Designing a minibinder against bis(5'-nucleosyl)-tetraphosphatase

The site on the target, bis(5'-nucleosyl)-tetraphosphatase [asymmetrical], posed a problem of mixed chemistry. Its strands, loops and helical surface placed aromatic and aliphatic side chains beside acidic and basic ones. A binder had to cover the nonpolar surface without stranding polar groups away from water or a partner.

Target sequence: MSKEISAGIIIYRKTREGLKFLLLYHGGGYWNFPKGKIEAEEKSFQTAIREIREETGLGRNDLKFGSYFRTSEKFTFWRKKEKVFKIVIFYLAEALRPQIKISPEHDGYAWFSYKEAMKILSKYKDSQKVLIQAHNFLQGRKSASNIYKDNKPTANIGIK

Starting binder, 82 residues: MSKEEKKREKKARKILKKRLKKAGFTDKDIKELFSKYPTVADLLDSVGIRIKTKDPQFLKLISALPSPIISHIKKLLKKILK

Predicted structure:
Amino acid sequence: MSKEISAGIIIYRKTREGLKFLLLYHGGGYWNFPKGKIEAEEKSFQTAIREIREETGLGRNDLKFGSYFRTSEKFTFWRKKEKVFKIVIFYLAEALRPQIKISPEHDGYAWFSYKEAMKILSKYKDSQKVLIQAHNFLQGRKSASNIYKDNKPTANIGIK
Amino acid sequence: MSKEEKKREKKARKILKKRLKKAGFTDKDIKELFSKYPTVADLLDSVGIRIKTKDPQFLKLISALPSPIISHIKKLLKKILK
């Protein structure tokens, strides 16, 4: 069984209508968070920053990281006759501007409320779990009791 | 617009119209939307969706626009009619 590790960022904006989350459209009705494979010698945060810039045009200075948030989705799938164990590590950041320039690998993007994003992701339970954790974190809920056994200590004063 | 682009736009409009009527839009509503937005891509852009228009994924998206996107189009129509 082989192992694949990717990293990405759940990107949100604060708007007059509430929190909006960025989803990228990848053909066949597939919407997902921006992410990509970790390259040799990269740490997961370096990968996340690089992949967001490549996929969305948002650079490090366009992103605001508040309290520490890190979670993952884990699943298995078959590639040919080999079982693959996949891990996707997600960080959480506020985009300081709404404009996105998608990479050639994607067909589109949009900003969705939490409720809308949950509906869009309804066929992808692991992505929904990650979004739930991000939304609970932004609402200021304690991670130990409310975030599915992930340990998310905060490095900053305030917890959202 | 090229001959090929006009053909793709005609097809895209037909598919979008079918999807919007399924969601309860009237022929009058759809006429109002297209009086303001000359292409399907322009309409989607106005509600925050950036989509490449040259491949079959565009038509697949239009045929199955998720309900959150339909809600944005309804909100846009209200602004147009005001």
């Amino acid at each position: 069984m082989s192992k694949e590790i990717s990293a990405g960022i759940i990107i949100y904006r604060k708007t007059r209508e509430g929190l909006k989350f960025l989803l990228l459209y990848h053909g066949g009705g597939y919407w997902n968070f921006p992410k990509g494979k970790i390259e040799a010698e990269e740490k997961s945060f370096q990968t996340a920053i690089r992949e967001i810039r490549e996929e969305t045009g948002l650079g490090r200075n366009d992103l605001k990281f508040g309290s520490y948030f890190r979670t993952s989705e884990k699943f298995t799938f078959w590639r040919k006759k080999e079982k693959v164990f996949k891990i996707v590590i997600f960080y959480l950041a506020e985009a300081l501007r709404p404009q996105i320039k998608i990479s050639p690998e994607h067909d589109g993007y949009a900003w969705f409320s939490y409720k809308e994003a949950m509906k869009i992701l309804s066929k992808y339970k692991d992505s929904q779990k990650v979004l739930i954790q991000a939304h609970n974190f932004l609402q200021g809920r304690k991670s130990a009791s409310n975030i599915y056994k992930d340990n998310k200590p905060t490095a900053n004063i305030g917890i959202k | 617009m090229s001959k090929e682009e006009k053909k793709r736009e005609k097809k895209a409009r037909k598919i979008l119209k079918k999807r919007l009527k399924k969601a309860g839009f009237t022929d009058k509503d759809i006429k109002e939307l297209f009086s303001k937005y000359p292409t399907v891509a322009d309409l989607l852009d106005s509600v925050g969706i950036r989509i490449k228009t040259k491949d079959p994924q565009f038509l697949k998206l239009i045929s199955a626009l998720p309900s959150p996107i339909i809600s944005h189009i309804k909100k846009l129509l209200k602004k147009i009619l005001k």

All structures here were predicted, and all outcomes were computed from them rather than measured. Each round mutated the best design so far, called the baseline, and was compared with it.

Round 1. Mutating isoleucine 49 to glutamate and isoleucine 51 to threonine was computed to be unfavorable. Binder Ile49, in a loop, had grazed target Tyr109 and Ala110, while Ile51, in the binder's strand, had rested against target Gly108. The variant could not be placed reliably. Losing nonpolar surface may have hurt, but neither mutation was isolated.

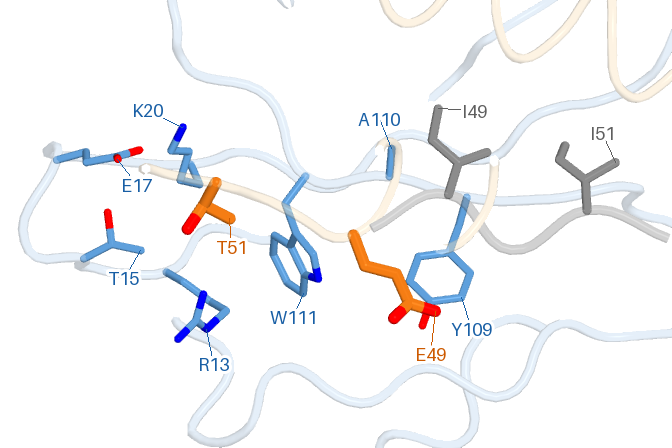
Isoleucine 49 to glutamate and isoleucine 51 to threonine, overlaid on the earlier pose near target Tyr109, Ala110 and Trp111, with old side chains gray, new ones orange and target residues blue. In every panel, a dashed line is a polar contact in that particular model; the text counts only contacts that most of the models share.

Round 2. With lysine 52 to tyrosine and proline 66 to valine, predicted binding was weaker. The binder's strand residue Lys52 had hydrogen-bonded to the backbone of target Pro104, His106 and Asp107, and its loop residue Pro66 had leaned on target Ile120. No dependable arrangement emerged, and either mutation could have been responsible.

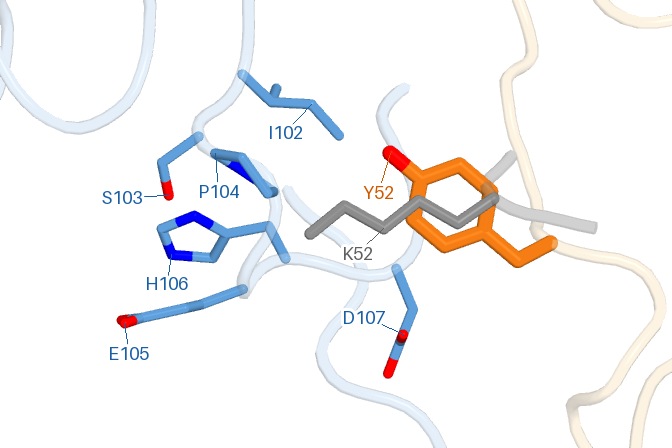
Lysine 52 to tyrosine, beside target Pro104, His106 and Asp107.

Round 3. Lysine 52 to asparagine ranked better and entered the baseline. Binder Asn52 kept the backbone pairing with target Asp107 and settled against that residue, giving up the bonds to target Pro104 and His106. Binder Gln57 also lost its close contacts with target Gly27, Gly28 and Asp107. A compact side chain may have fitted the strand more comfortably, though the contacts did not fully explain the gain.

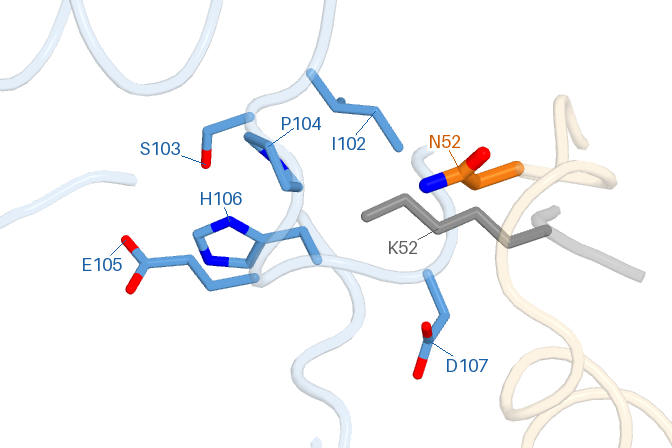
Lysine 52 to asparagine, beside target Pro104, His106 and Asp107.

Round 4. Leucine 61 to isoleucine with proline 68 to lysine was predicted to be severely damaging. Leu61, in binder helix 4, had lain against target Tyr25, Trp31 and Asp107, and Pro68, in binder helix 5, against target Glu116, Lys119 and Ile120. The variant had no trustworthy placement. Branching nearer the backbone or replacing a compact ring could each have spoiled the fit.

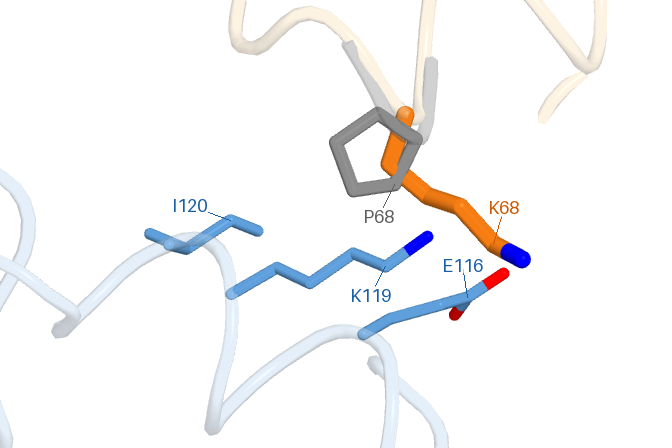
Proline 68 to lysine, overlaid on the earlier pose near target Glu116, Lys119 and Ile120.

Round 5. On mutation of isoleucine 51 to leucine, the modelled interface deteriorated. Binder Ile51 had only brushed target Asp107 and Gly108, yet its isomer left the binding mode uncertain. Those light contacts explained little, but isoleucine's greater preference for strands may have mattered.

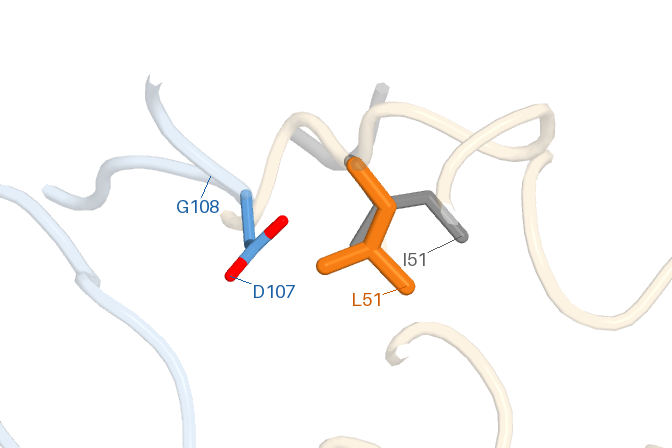
Isoleucine 51 to leucine, next to target Asp107 and Gly108.

Round 6. Histidine 72 to arginine was computed to be highly favorable and was carried forward. In binder helix 5, histidine had hydrogen-bonded to target Glu116. Arginine formed a salt bridge with that glutamate and a hydrogen bond to the backbone of target Trp111. Its long side chain and broad guanidinium group can serve separate acceptors, which apparently outweighed approaching the positive target Lys20.

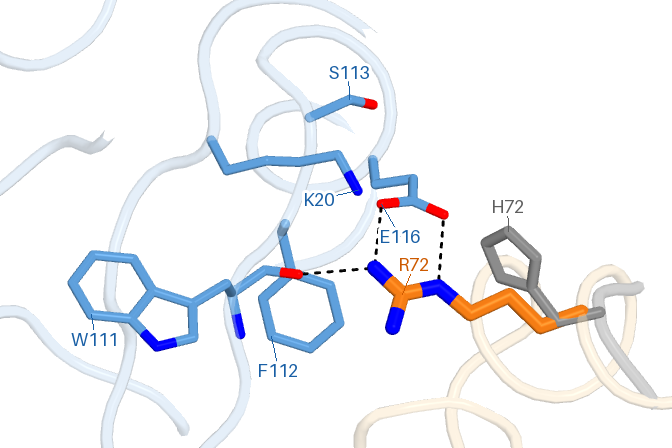
Histidine 72 to arginine, among target Lys20, Trp111 and Glu116.

Round 7. Aspartate 55 to glutamine with arginine 72 to lysine ranked far worse. In a binder loop, Gln55 removed a negative charge near target Asp107 and hydrogen-bonded to the backbone of target Pro104. Binder Lys72 stayed near target Lys20 and kept the salt bridge to Glu116, but lost the bond to Trp111. Binder Leu61 gained contact with target Trp31, while binder Pro68 left target Ile120. Charge alone may have been insufficient at position 72, although the paired mutation left this unproven.

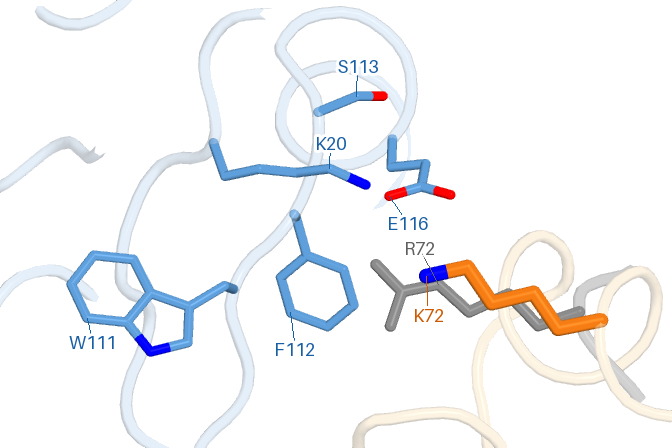
Arginine 72 to lysine, among target Lys20, Trp111 and Glu116.

Round 8. Arginine 50 to glutamate made predicted binding weaker. This binder strand position kept its backbone pairing and packing with target Tyr109, and even added a hydrogen bond to it. The contacts therefore did not account for the decline.

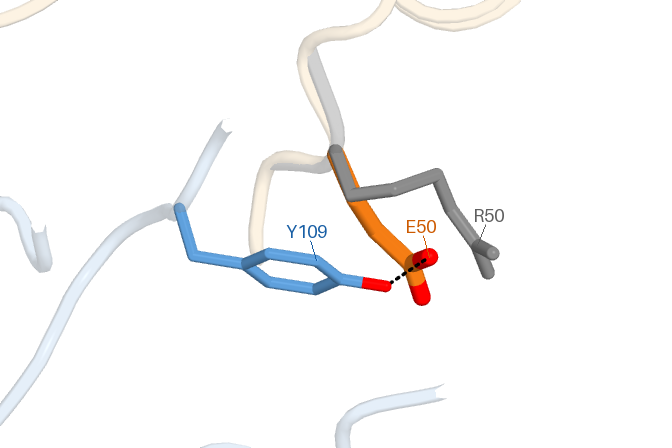
Arginine 50 to glutamate, beside target Tyr109.

Round 9. Phenylalanine 58 to tyrosine was predicted to be tolerated, with no clear gain, and was not kept. Either ring, in binder helix 4, merely skimmed target Asp107, so the added hydroxyl probably had little to do. Binder Asp55 no longer lay close to that aspartate, without evident benefit.

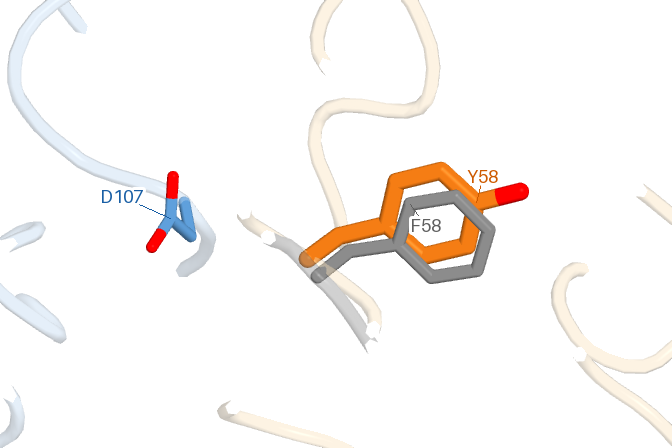
Phenylalanine 58 to tyrosine, near target Asp107.

Round 10. With glycine 48 to lysine and proline 68 to methionine, the modelled interface deteriorated sharply. The binder's loop residue Gly48 had lightly touched target Tyr109, Ala110 and Trp111, while its Pro68 had sat against target Glu116, Lys119 and Ile120. The new complex was too uncertain to interpret, but either longer side chain might have caused crowding.

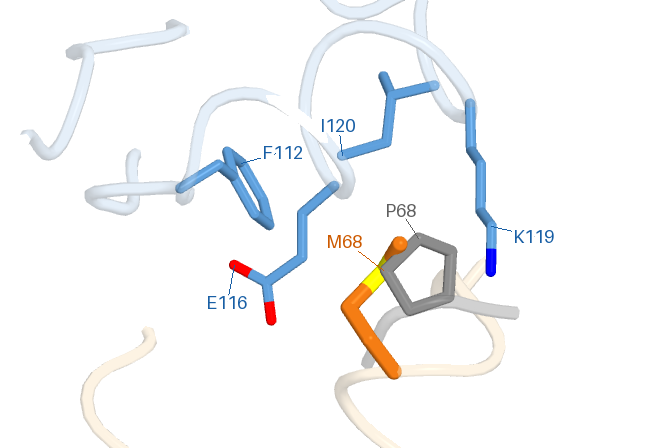
Proline 68 to methionine, near target Phe112, Glu116, Lys119 and Ile120.

Round 11. Glycine 48 to tyrosine with isoleucine 51 to asparagine was computed to be very unfavorable. Both original binder residues had made only glancing contacts, and no reliable pose was found. Glycine allows unusual loop geometry and isoleucine favors strands, so either loss could have disturbed the segment that paired with the target.

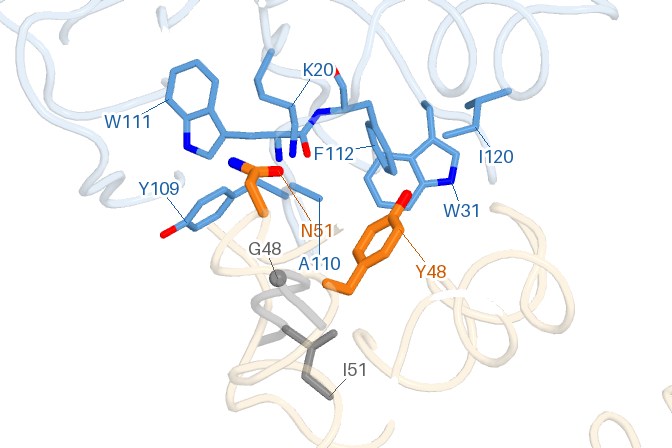
Glycine 48 to tyrosine and isoleucine 51 to asparagine, overlaid on the earlier pose near target Tyr109, Ala110 and Trp111.

Round 12. Arginine 72 to phenylalanine left predicted binding far weaker. The binder's position could not be established. A phenyl ring can supply neither the salt bridge to target Glu116 nor the hydrogen bond to target Trp111, suggesting that bulk could not replace polar chemistry here.

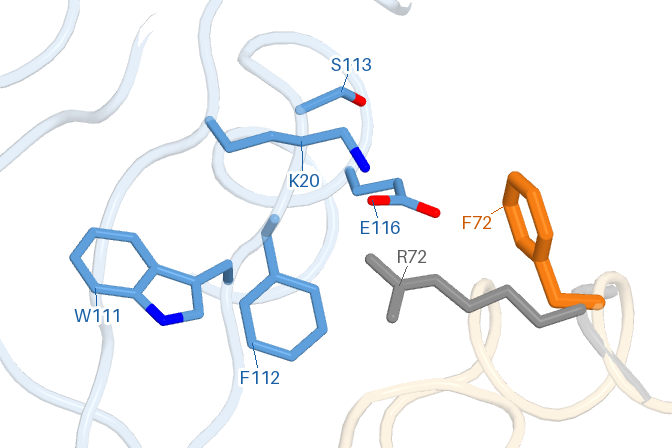
Arginine 72 to phenylalanine, overlaid on the earlier pose near target Lys20, Trp111 and Glu116.

Round 13. Arginine 50 to histidine with glutamine 57 to arginine was predicted to be advantageous, and both joined the baseline. Binder His50 preserved the contacts with target Tyr109. In binder helix 4, Gln57 had scarcely reached target Gly27 and Asp107. Arg57 pressed against both, formed a salt bridge with the aspartate and hydrogen-bonded to the backbone of target Pro104. Binder Arg72 also gained contact with target Phe112, and binder Asp55 was no longer close to target Asp107. The new charge pair was a plausible contributor, but neither mutation was tested alone.

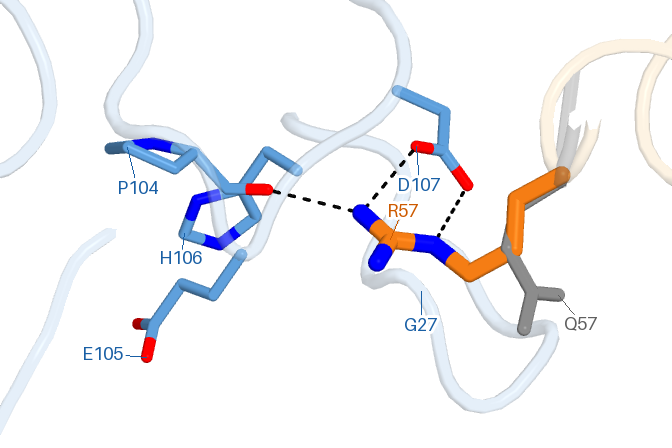
Glutamine 57 to arginine, near target Gly27, Pro104 and Asp107.

Round 14. Leucine 61 to asparagine ranked worse. Binder Asn61 still met target Tyr25 and Asp107, adding a hydrogen bond to the latter. However, binder Arg57 lost its bond to target Pro104 and its packing against target Asp107, which binder Asp55 again approached. The amide may have unsettled this network while covering the aromatic ring less well.

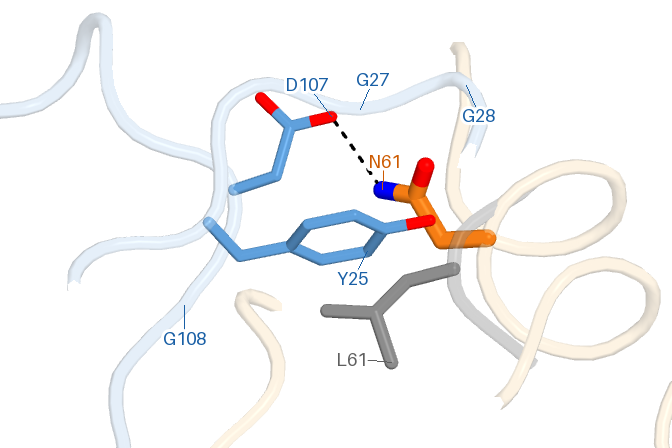
Leucine 61 to asparagine, beside target Tyr25 and Asp107.

Round 15. Isoleucine 69 to tryptophan was predicted to be very damaging. From binder helix 5, the indole kept isoleucine's contact with target Phe112 and also reached target Ala110. Yet binder Ile49 and Arg72 lost their hold on Phe112, as did binder Pro68 on target Ile120. The large ring probably displaced its neighbors.

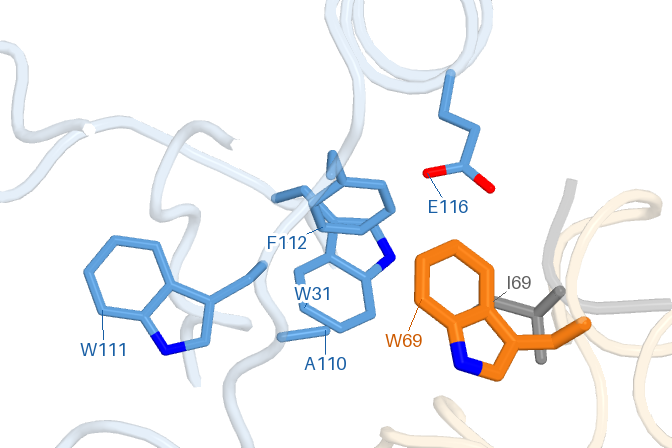
Isoleucine 69 to tryptophan, beside target Ala110 and Phe112.

Round 16. After phenylalanine 34 to glutamine and alanine 64 to glutamine, the design ranked about the same, and the baseline stood. Position 34, in binder helix 2, had no consistent target contact in either form. Gln64, in binder helix 4, gained a hydrogen bond to target Tyr25, which alanine had not engaged. Such a bond may simply have replaced one to water.

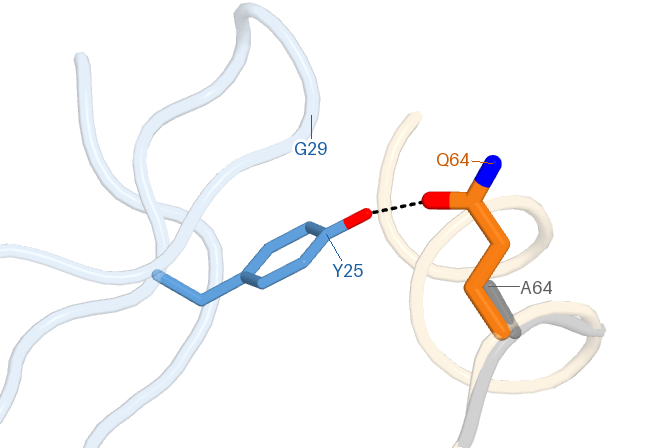
Alanine 64 to glutamine, near target Tyr25 and Gly29.

Round 17. Proline 68 to tyrosine was computed to be strongly unfavorable. Binder Tyr68 retained target Glu116 and Ile120 as partners but exchanged Lys119 for Phe112. Binder Ile69 and Arg72 both lost contact with that phenylalanine, and Arg72 lost its bond to target Trp111. As in round 15, a bulky ring seemed to gain ground at its neighbors' expense.

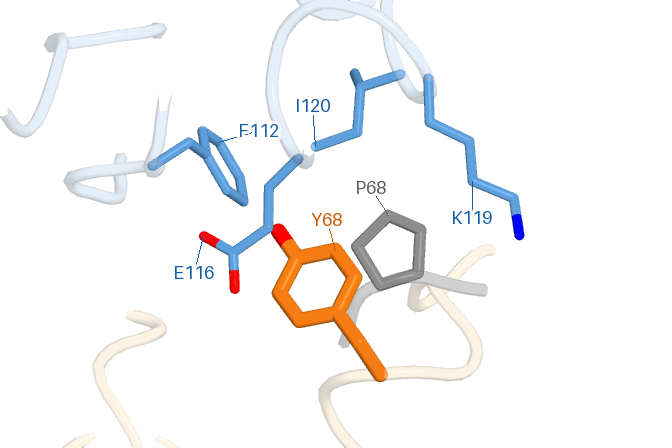
Proline 68 to tyrosine, among target Phe112, Glu116, Lys119 and Ile120.

Round 18. With leucine 61 to tyrosine and proline 68 to serine, predicted binding was much weaker. Binder Tyr61 kept target Tyr25 but traded Asp107 for Trp31, while binder Ser68 retained only target Glu116. Binder Arg57 again lost its bond to target Pro104 and its packing against Asp107. Excess bulk at position 61, reduced coverage at 68, or both could have explained the loss.

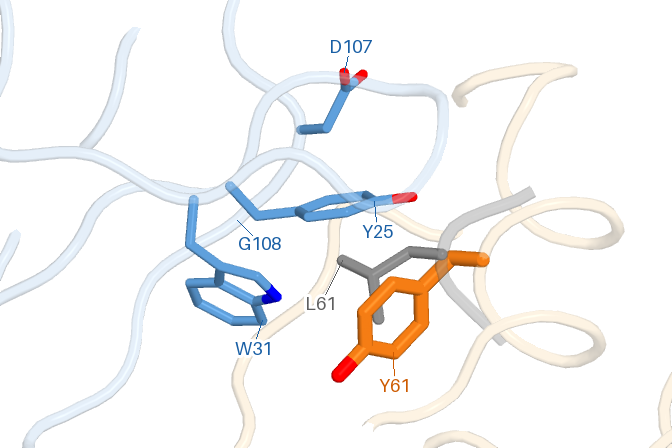
Leucine 61 to tyrosine, beside target Tyr25, Trp31 and Asp107.

The best design overall came from round 13 and ranked far better than the start, with a confidently predicted interface. It carried arginine 50 to histidine, lysine 52 to asparagine, glutamine 57 to arginine and histidine 72 to arginine.

Final sequence: MSKEEKKREKKARKILKKRLKKAGFTDKDIKELFSKYPTVADLLDSVGIHINTKDPRFLKLISALPSPIISRIKKLLKKILK

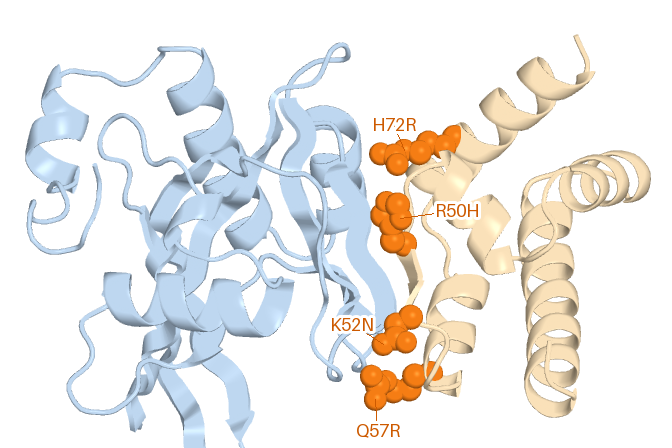
The whole final complex, with the target pale blue, the binder pale orange and side chains that differ from the start as orange spheres.

The predictions favored a binder strand whose backbone paired with target Tyr109 and Asp107 through positions 50 and 52, with histidine or arginine at 50, isoleucine at 51 and a compact asparagine at 52. They also favored arginines able to reach both a target carboxylate and the target backbone. The clearest case was binder Arg72, with target Glu116 and Trp111. Binder Arg57 did likewise with target Asp107 and Pro104, though its benefit was never isolated.

Around these polar contacts, the preferred models kept modestly sized nonpolar side chains: binder Leu61 against target Tyr25, binder Ile49 and Ile69 against target Phe112, and binder Pro66 and Pro68 against target Ile120. Every variant lacking Pro68 ranked far worse, although only tyrosine was tried alone. The predictions argued against aromatic rings at binder positions 68 and 69, phenylalanine at 72, glutamate at 50, leucine at 51 and asparagine at 61, and, less certainly, against replacing Gly48. An added hydrogen bond or a larger side chain was not enough by itself to improve predicted binding.